# Varying a minibinder against a biotin carboxyl carrier protein

The target is the biotin carboxyl carrier protein of bacterial glutaconyl-CoA decarboxylase.

Target sequence: MWEGERLIEAQLKRGGKTQVADQSKGTPVVVPMVGKIIAVDVKVGDKVEENSQMALLEAMKMEIPVVAPVSGTIKELNVSVGQTVQADTVLAVIE

Starting binder: SFNSASVSKEELLREIERYFRKLQRIYLAGLARGDAMQFIIDVKKFLKAVKKMEDDEELQEKAREFESFVRFAERRLEERMRREANQ

Computed backbone of the complex, before any changes:
Amino acid sequence: MWEGERLIEAQLKRGGKTQVADQSKGTPVVVPMVGKIIAVDVKVGDKVEENSQMALLEAMKMEIPVVAPVSGTIKELNVSVGQTVQADTVLAVIE
Amino acid sequence: SFNSASVSKEELLREIERYFRKLQRIYLAGLARGDAMQFIIDVKKFLKAVKKMEDDEELQEKAREFESFVRFAERRLEERMRREANQ
């Protein structure tokens, strides 16, 4: 027994808001905010566990670990130490 | 609650830093804390007030940068809550 109003709201949320999700090839690791990469602790082929540190971002004069959102294997790595990145930059892909 | 009748720029920057450190701790703990959502709500209210003080570019830039982290943490929390609902 369900309320029809909730289903209509769920359909409205699908109106193009979910296209950024991984299509089939892995989970993108997204940078949380603008900053400079000061360490990269992984390489392509490494296995990582959810919440393990992959990189270190300097932002707002503080160091923010970028952690794995899921467990898996590093498929792509798209940043280097010294690189400035923007919010939502894809740092890596985990499969 | 934030009472800012005559708060200096330096005090606001320190408050942003204090909120940032707490959000980082919550984030690194996996956002599993029951107060994570309330904290995000409180930070959003604080940042909204800071952004209405349009008289300092450094302050406004720091607020925008921190807001990006806040939105990132919020999305991550929503994903975690969704996963927990499936257990």

All structures here are modeled, so every binding effect is a prediction, not a measurement.

## Arg33Ile and Glu65Gln

What happens when two charged binder residues turn neutral? Computed binding goes down. Loop position 33 has no lasting target contact either way, and Gln65 in helix 3 rests on the target's Val34 and Met60, as glutamate did. The contacts leave the drop unexplained.

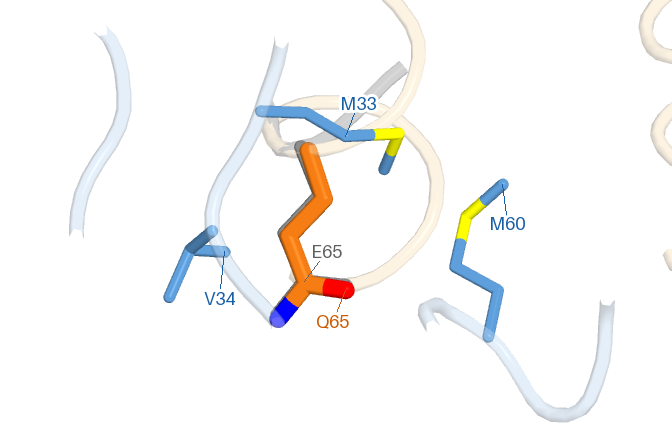
Glu65Gln near Met33, Val34 and Met60, with the old side chain gray, the new one orange and target residues blue. Only one of the repeated predictions is pictured each time, with dashes for its possible hydrogen bonds; the text follows the consensus of the predictions, so the two can differ.

## Gln24Ile and Phe72Lys

How about isoleucine in helix 1 and lysine in helix 3? Predicted binding is far weaker, with no reliable bound arrangement. Gln24 had hydrogen-bonded to the target's Glu63 backbone, and Phe72 had covered its Val30 and Pro32. A charge probably suits that greasy patch poorly, though either substitution could contribute.

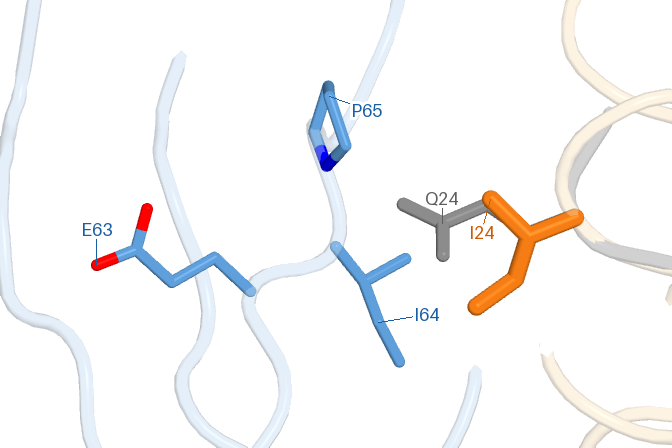
Gln24Ile overlaid on the baseline pose, near target Glu63, Ile64 and Pro65.

## Lys62Asn and Glu65Gln

Do two amides in helix 3 matter? Computed binding is about level. Asn62 touches the target's Met60 as lysine did, and Gln65 still meets Val34 and Met60. Neither contact appears to need a charge.

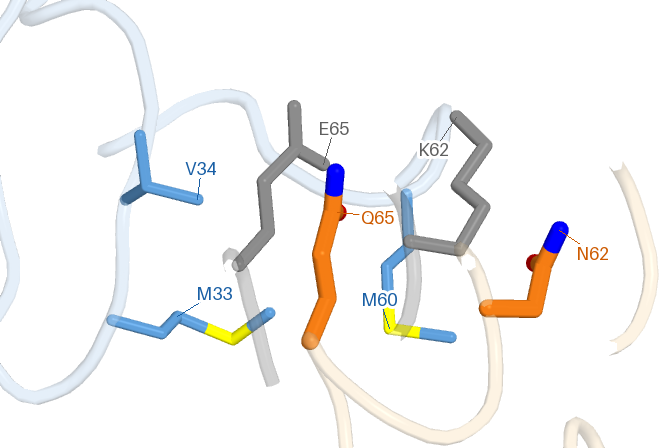
Lys62Asn and Glu65Gln beside target Met33, Val34 and Met60.

## Phe20Leu and Glu65Gln

What if Gln65 comes with a smaller hydrophobe in helix 1? The pair is predicted to boost binding and becomes the baseline. Phe20 reached the target's Met33, Met60, Met62 and Ile64; Leu20 keeps only Met60 and Met62. Binder Glu17 also leaves Met62, while position 65 keeps its partners. Leucine may fit the flexible methionines more comfortably, but its effect is not isolated.

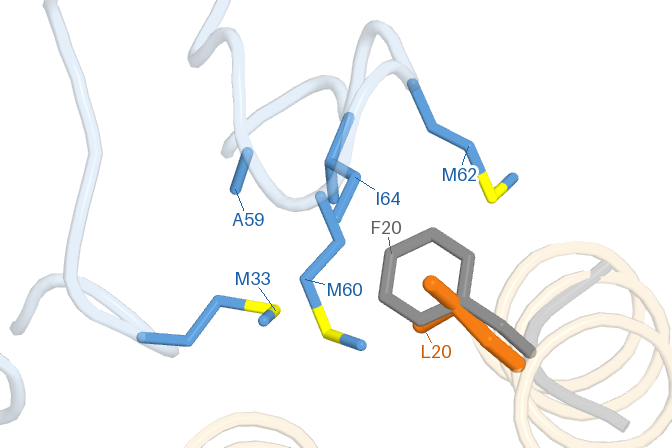
Phe20Leu among target Met33, Met60, Met62 and Ile64.

## Tyr27Lys and Arg76Ile

What comes of lysine in helix 1 and isoleucine in helix 3? Computed binding goes down sharply, and the complex cannot be placed with confidence. In the baseline, Tyr27 lies against the target's Val67 and hydrogen-bonds to the backbone of Pro65 and Val67, while Arg76 leans on Pro69. Flexible lysine is probably a poor stand-in for that ring, and isoleucine lacks arginine's reach.

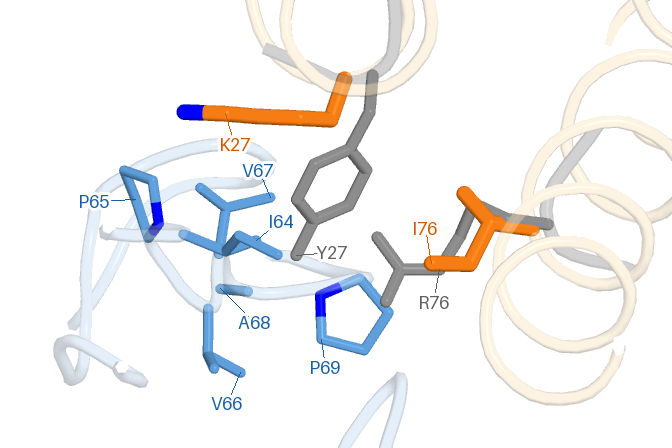
Tyr27Lys and Arg76Ile overlaid on the baseline pose, along target Ile64 to Pro69.

## Phe69Glu and Arg83Glu

How does helix 3 take to two glutamates? Predicted binding is much weaker, and no dependable pose emerges. Phe69 had nestled against the target's Pro32, Met33 and Ile64, with a backbone hydrogen bond to Pro32; Arg83 had formed a salt bridge with Glu50. In that pose, one new acid would face hydrophobic groups and the other a like charge, both plausible penalties.

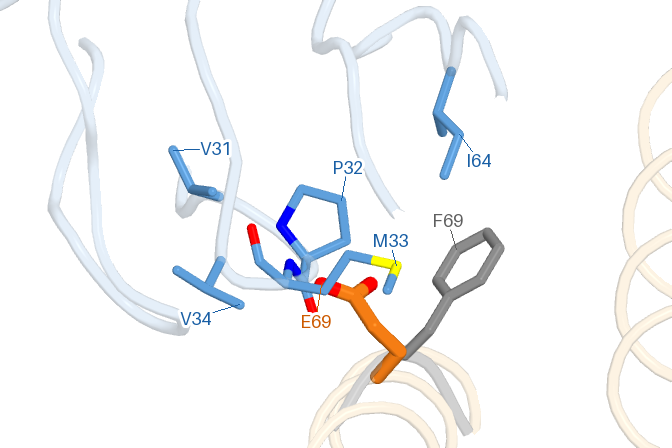
Phe69Glu overlaid on the baseline pose, near target Pro32, Met33 and Ile64.

## Leu28Trp and Phe69Tyr

And tryptophan in helix 1 with tyrosine in helix 3? These are predicted to diminish binding greatly, leaving the binder's placement uncertain. Leu28 had rested on the target's Pro65, where tryptophan may be too bulky. Tyr69 would bring a hydroxyl toward the nonpolar patch of Pro32, Met33 and Ile64. Either could be responsible.

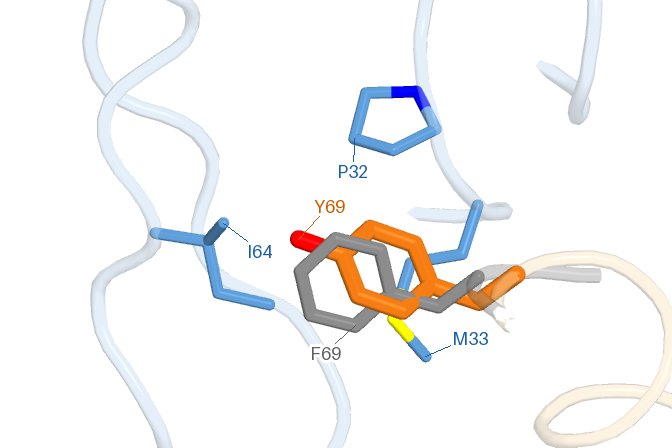
Phe69Tyr overlaid on the baseline pose, near target Pro32, Met33 and Ile64.

## Lys62Glu and Glu78Leu

What does reversing one charge and removing another do in helix 3? Computed binding goes up, and both substitutions carry forward. Glu62 retains lysine's contact with the target's Met60, and position 78 stays clear of the target. A hydrogen bond to the Pro32 backbone now comes from binder Ser68 instead of Phe69. These small shifts offer no obvious explanation for the gain.

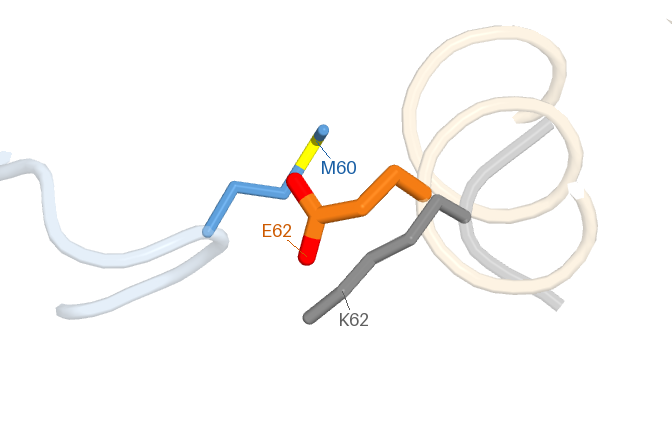
Lys62Glu beside target Met60.

## Tyr27Met and Arg75Tyr

What if helix 1 gives up a tyrosine and helix 3 gains one? Predicted binding is far weaker. Neither newcomer holds a target contact, so Tyr27's backbone hydrogen bonds and Arg75's salt bridge to the target's Asp88 vanish. Binder Gln24 and Leu28 also let go. New contacts from Glu17 to target Met62, and from Leu20 to Met33 and Ile64, apparently cannot compensate.

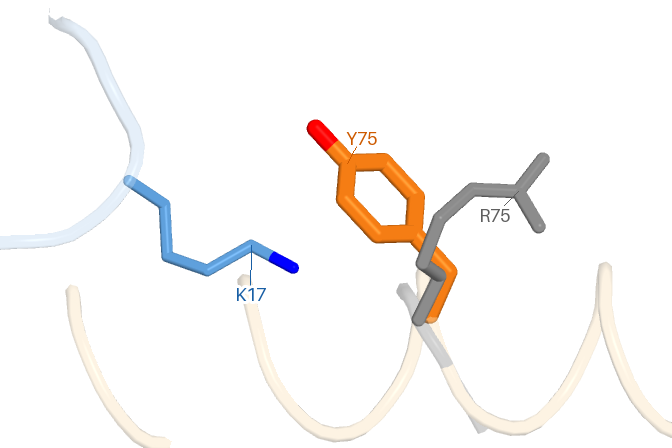
Arg75Tyr near target Lys17, with the old binder overlaid on the new pose.

## Gln65Tyr and Phe66Trp

How do larger neighbors fare in helix 3? Computed binding drops steeply. Tyr65 adds the target's Met33 and Ala59 to its partners and hydrogen-bonds to the Val34 and Met60 backbone. Trp66 trades Met60 for Met33, Ala59, Met62 and Ile64. Binder Gln24 and Arg76 gain contacts too, but Leu20 loses Met60 and Ser68 its hydrogen bond. The bulk may disturb the fit; a busier interface need not be a better one.

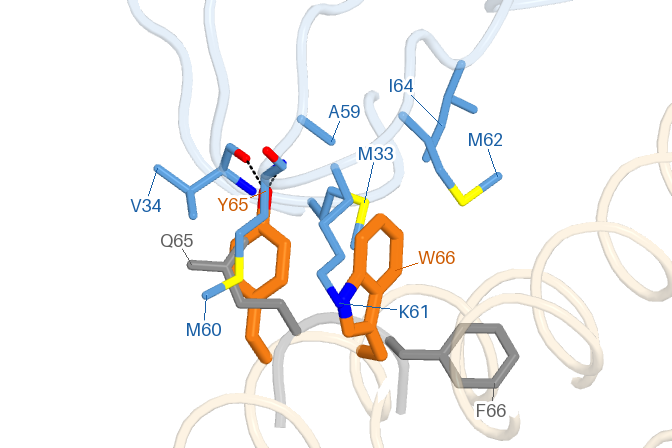
Gln65Tyr and Phe66Trp against target Met33, Val34, Ala59, Met60, Met62 and Ile64.

## Arg21Tyr and Arg83Glu

What follows from replacing an arginine in each of helices 1 and 3? The variant is predicted to diminish binding substantially. Tyr21 meets the target's Met62 just as arginine did, but Glu83 forfeits the salt bridge to Glu50. That makes the charge reversal the likelier cause, although it is never tested alone.

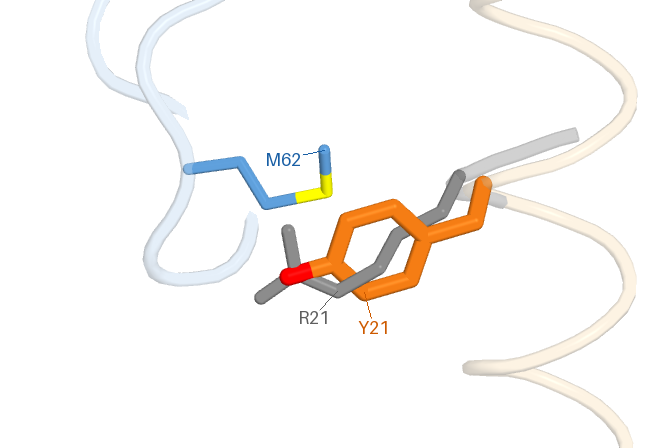
Arg21Tyr beside target Met62.

## Gln24Val and Glu79Ala

What about smaller, nonpolar side chains in helices 1 and 3? Predicted binding is stronger, making this the baseline. Val24 exchanges glutamine's hydrogen bond to the target's Glu63 for hydrophobic contact with Ile64, while position 79 remains out of contact. Binder Arg76 gains a hydrogen bond to the Val67 backbone, and Ser68 loses its bond to Pro32. Valine may suit this nonpolar strand, hinting that the similar Ile24 suffered from its partner, Lys72.

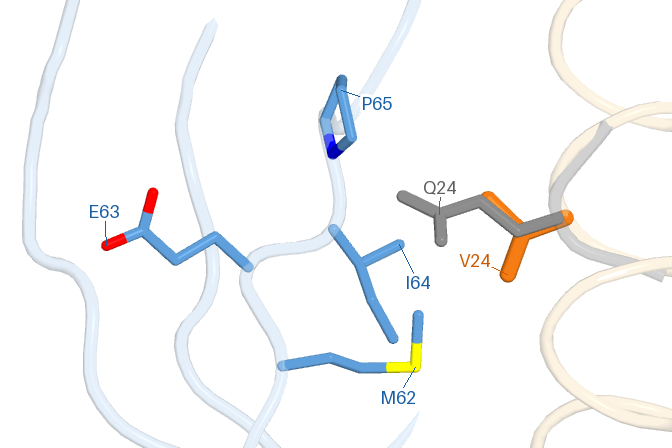
Gln24Val alongside target Met62, Glu63, Ile64 and Pro65.

## Leu28Ser and Phe72Asn

How does the binder respond when two hydrophobes become small and polar? Computed binding goes down a long way. Ser28 only grazes the target's Pro65, where leucine sat, and nearby Asn51 and Val67. Asn72 keeps Pro32 but loses Val30. Binder Tyr27 and Arg76 shed their backbone hydrogen bonds, with Arg76 turning to Asn51. The lost nonpolar bulk probably helped seat both helices.

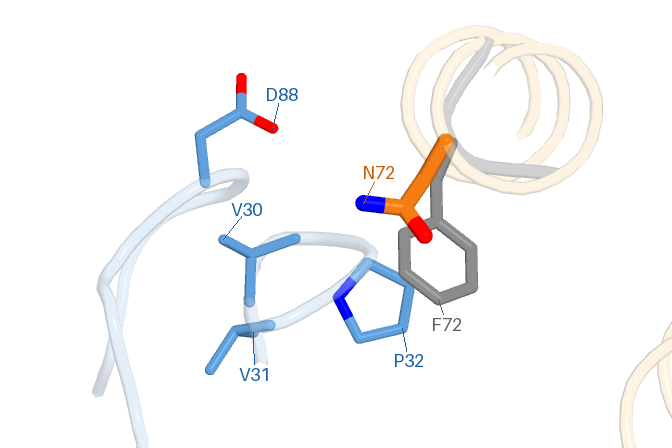
Phe72Asn near target Val30, Pro32 and Asp88.

## Val7Ala and Lys44Tyr

Do substitutions in the opening loop and helix 2 register? Predicted binding is essentially unchanged. Neither position steadily touches the target before or after, so the baseline stays.

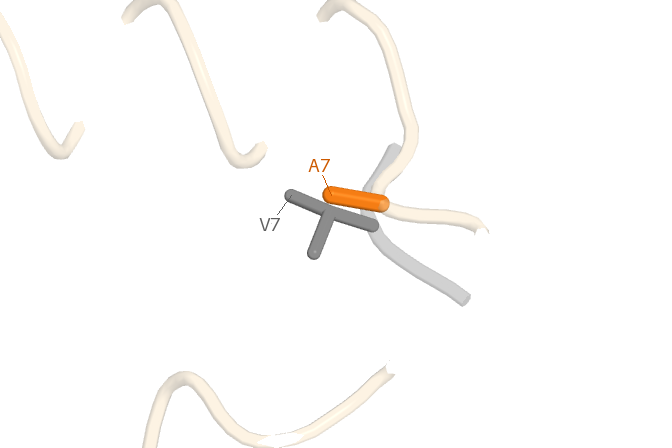
Val7Ala, with no target residue near enough to draw.

## Lys44Tyr and Lys45Arg

What about replacing adjacent lysines in helix 2? Computed binding holds about steady, and neither substitution is kept. Old and new side chains alike sit away from the interface, and arginine preserves the charge at 45.

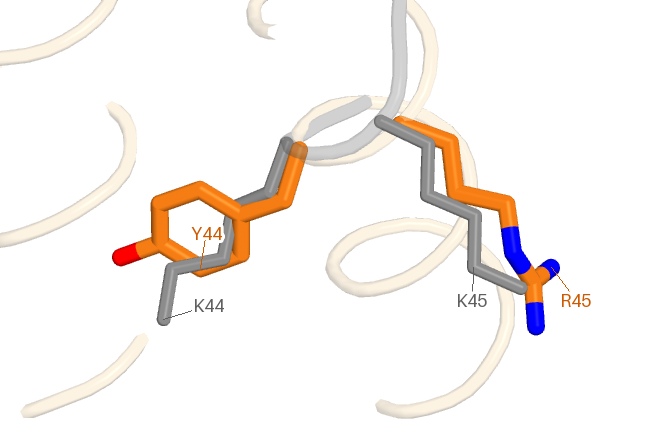
Lys44Tyr and Lys45Arg, with no target residue within drawing range.

## Phe66Tyr and Arg75Tyr

What do two tyrosines do in helix 3? Predicted binding is much weaker. Phe66 lay against the target's Met60, whereas Tyr66 just brushes Met33 and Met60. Tyr75 finds Trp2 in place of the Asp88 salt bridge, and binder Ser68 regains its Pro32 hydrogen bond. Both Tyr75 variants lose the bridge, suggesting that it matters.

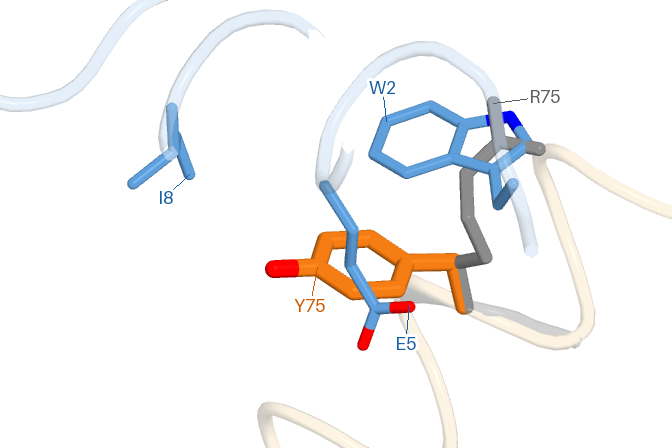
Arg75Tyr near target Trp2, Glu5 and Ile8, with the old binder overlaid on the new pose.

## What this target wants

The best design carries Phe20Leu, Gln24Val, Lys62Glu, Glu65Gln, Glu78Leu and Glu79Ala. Its modeled interface is confident, and its predicted binding is far stronger than the starting binder's.

Final binder: SFNSASVSKEELLREIERYLRKLVRIYLAGLARGDAMQFIIDVKKFLKAVKKMEDDEELQEEARQFESFVRFAERRLLARMRREANQ

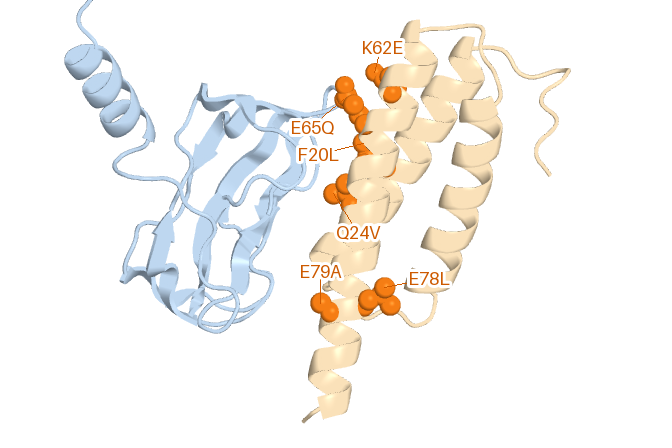
The final complex, with the target pale blue, the binder pale orange and substituted side chains as orange spheres.

Because the substitutions come in pairs, individual roles are inferences. The predictions favor a hydrophobic center of modest size. In helix 1, Leu20 meets the target's Met60 and Met62, Val24 meets Ile64, and Leu28 meets Pro65. In helix 3, Phe66, Phe69 and Phe72 cover Met60, Met33, Pro32 and Val30.

Around that center, they favor Tyr27 and Arg76 hydrogen-bonding to the target's backbone, and positive Arg75 and Arg83 facing its Asp88 and Glu50. Binder positions 62 and 65 accept several polar side chains, and the tested sites in helix 2 appear tolerant.

The predictions argue against charged or polar groups in the hydrophobic center, bigger rings at 28, 65 or 66, and giving up Tyr27 or either salt bridge.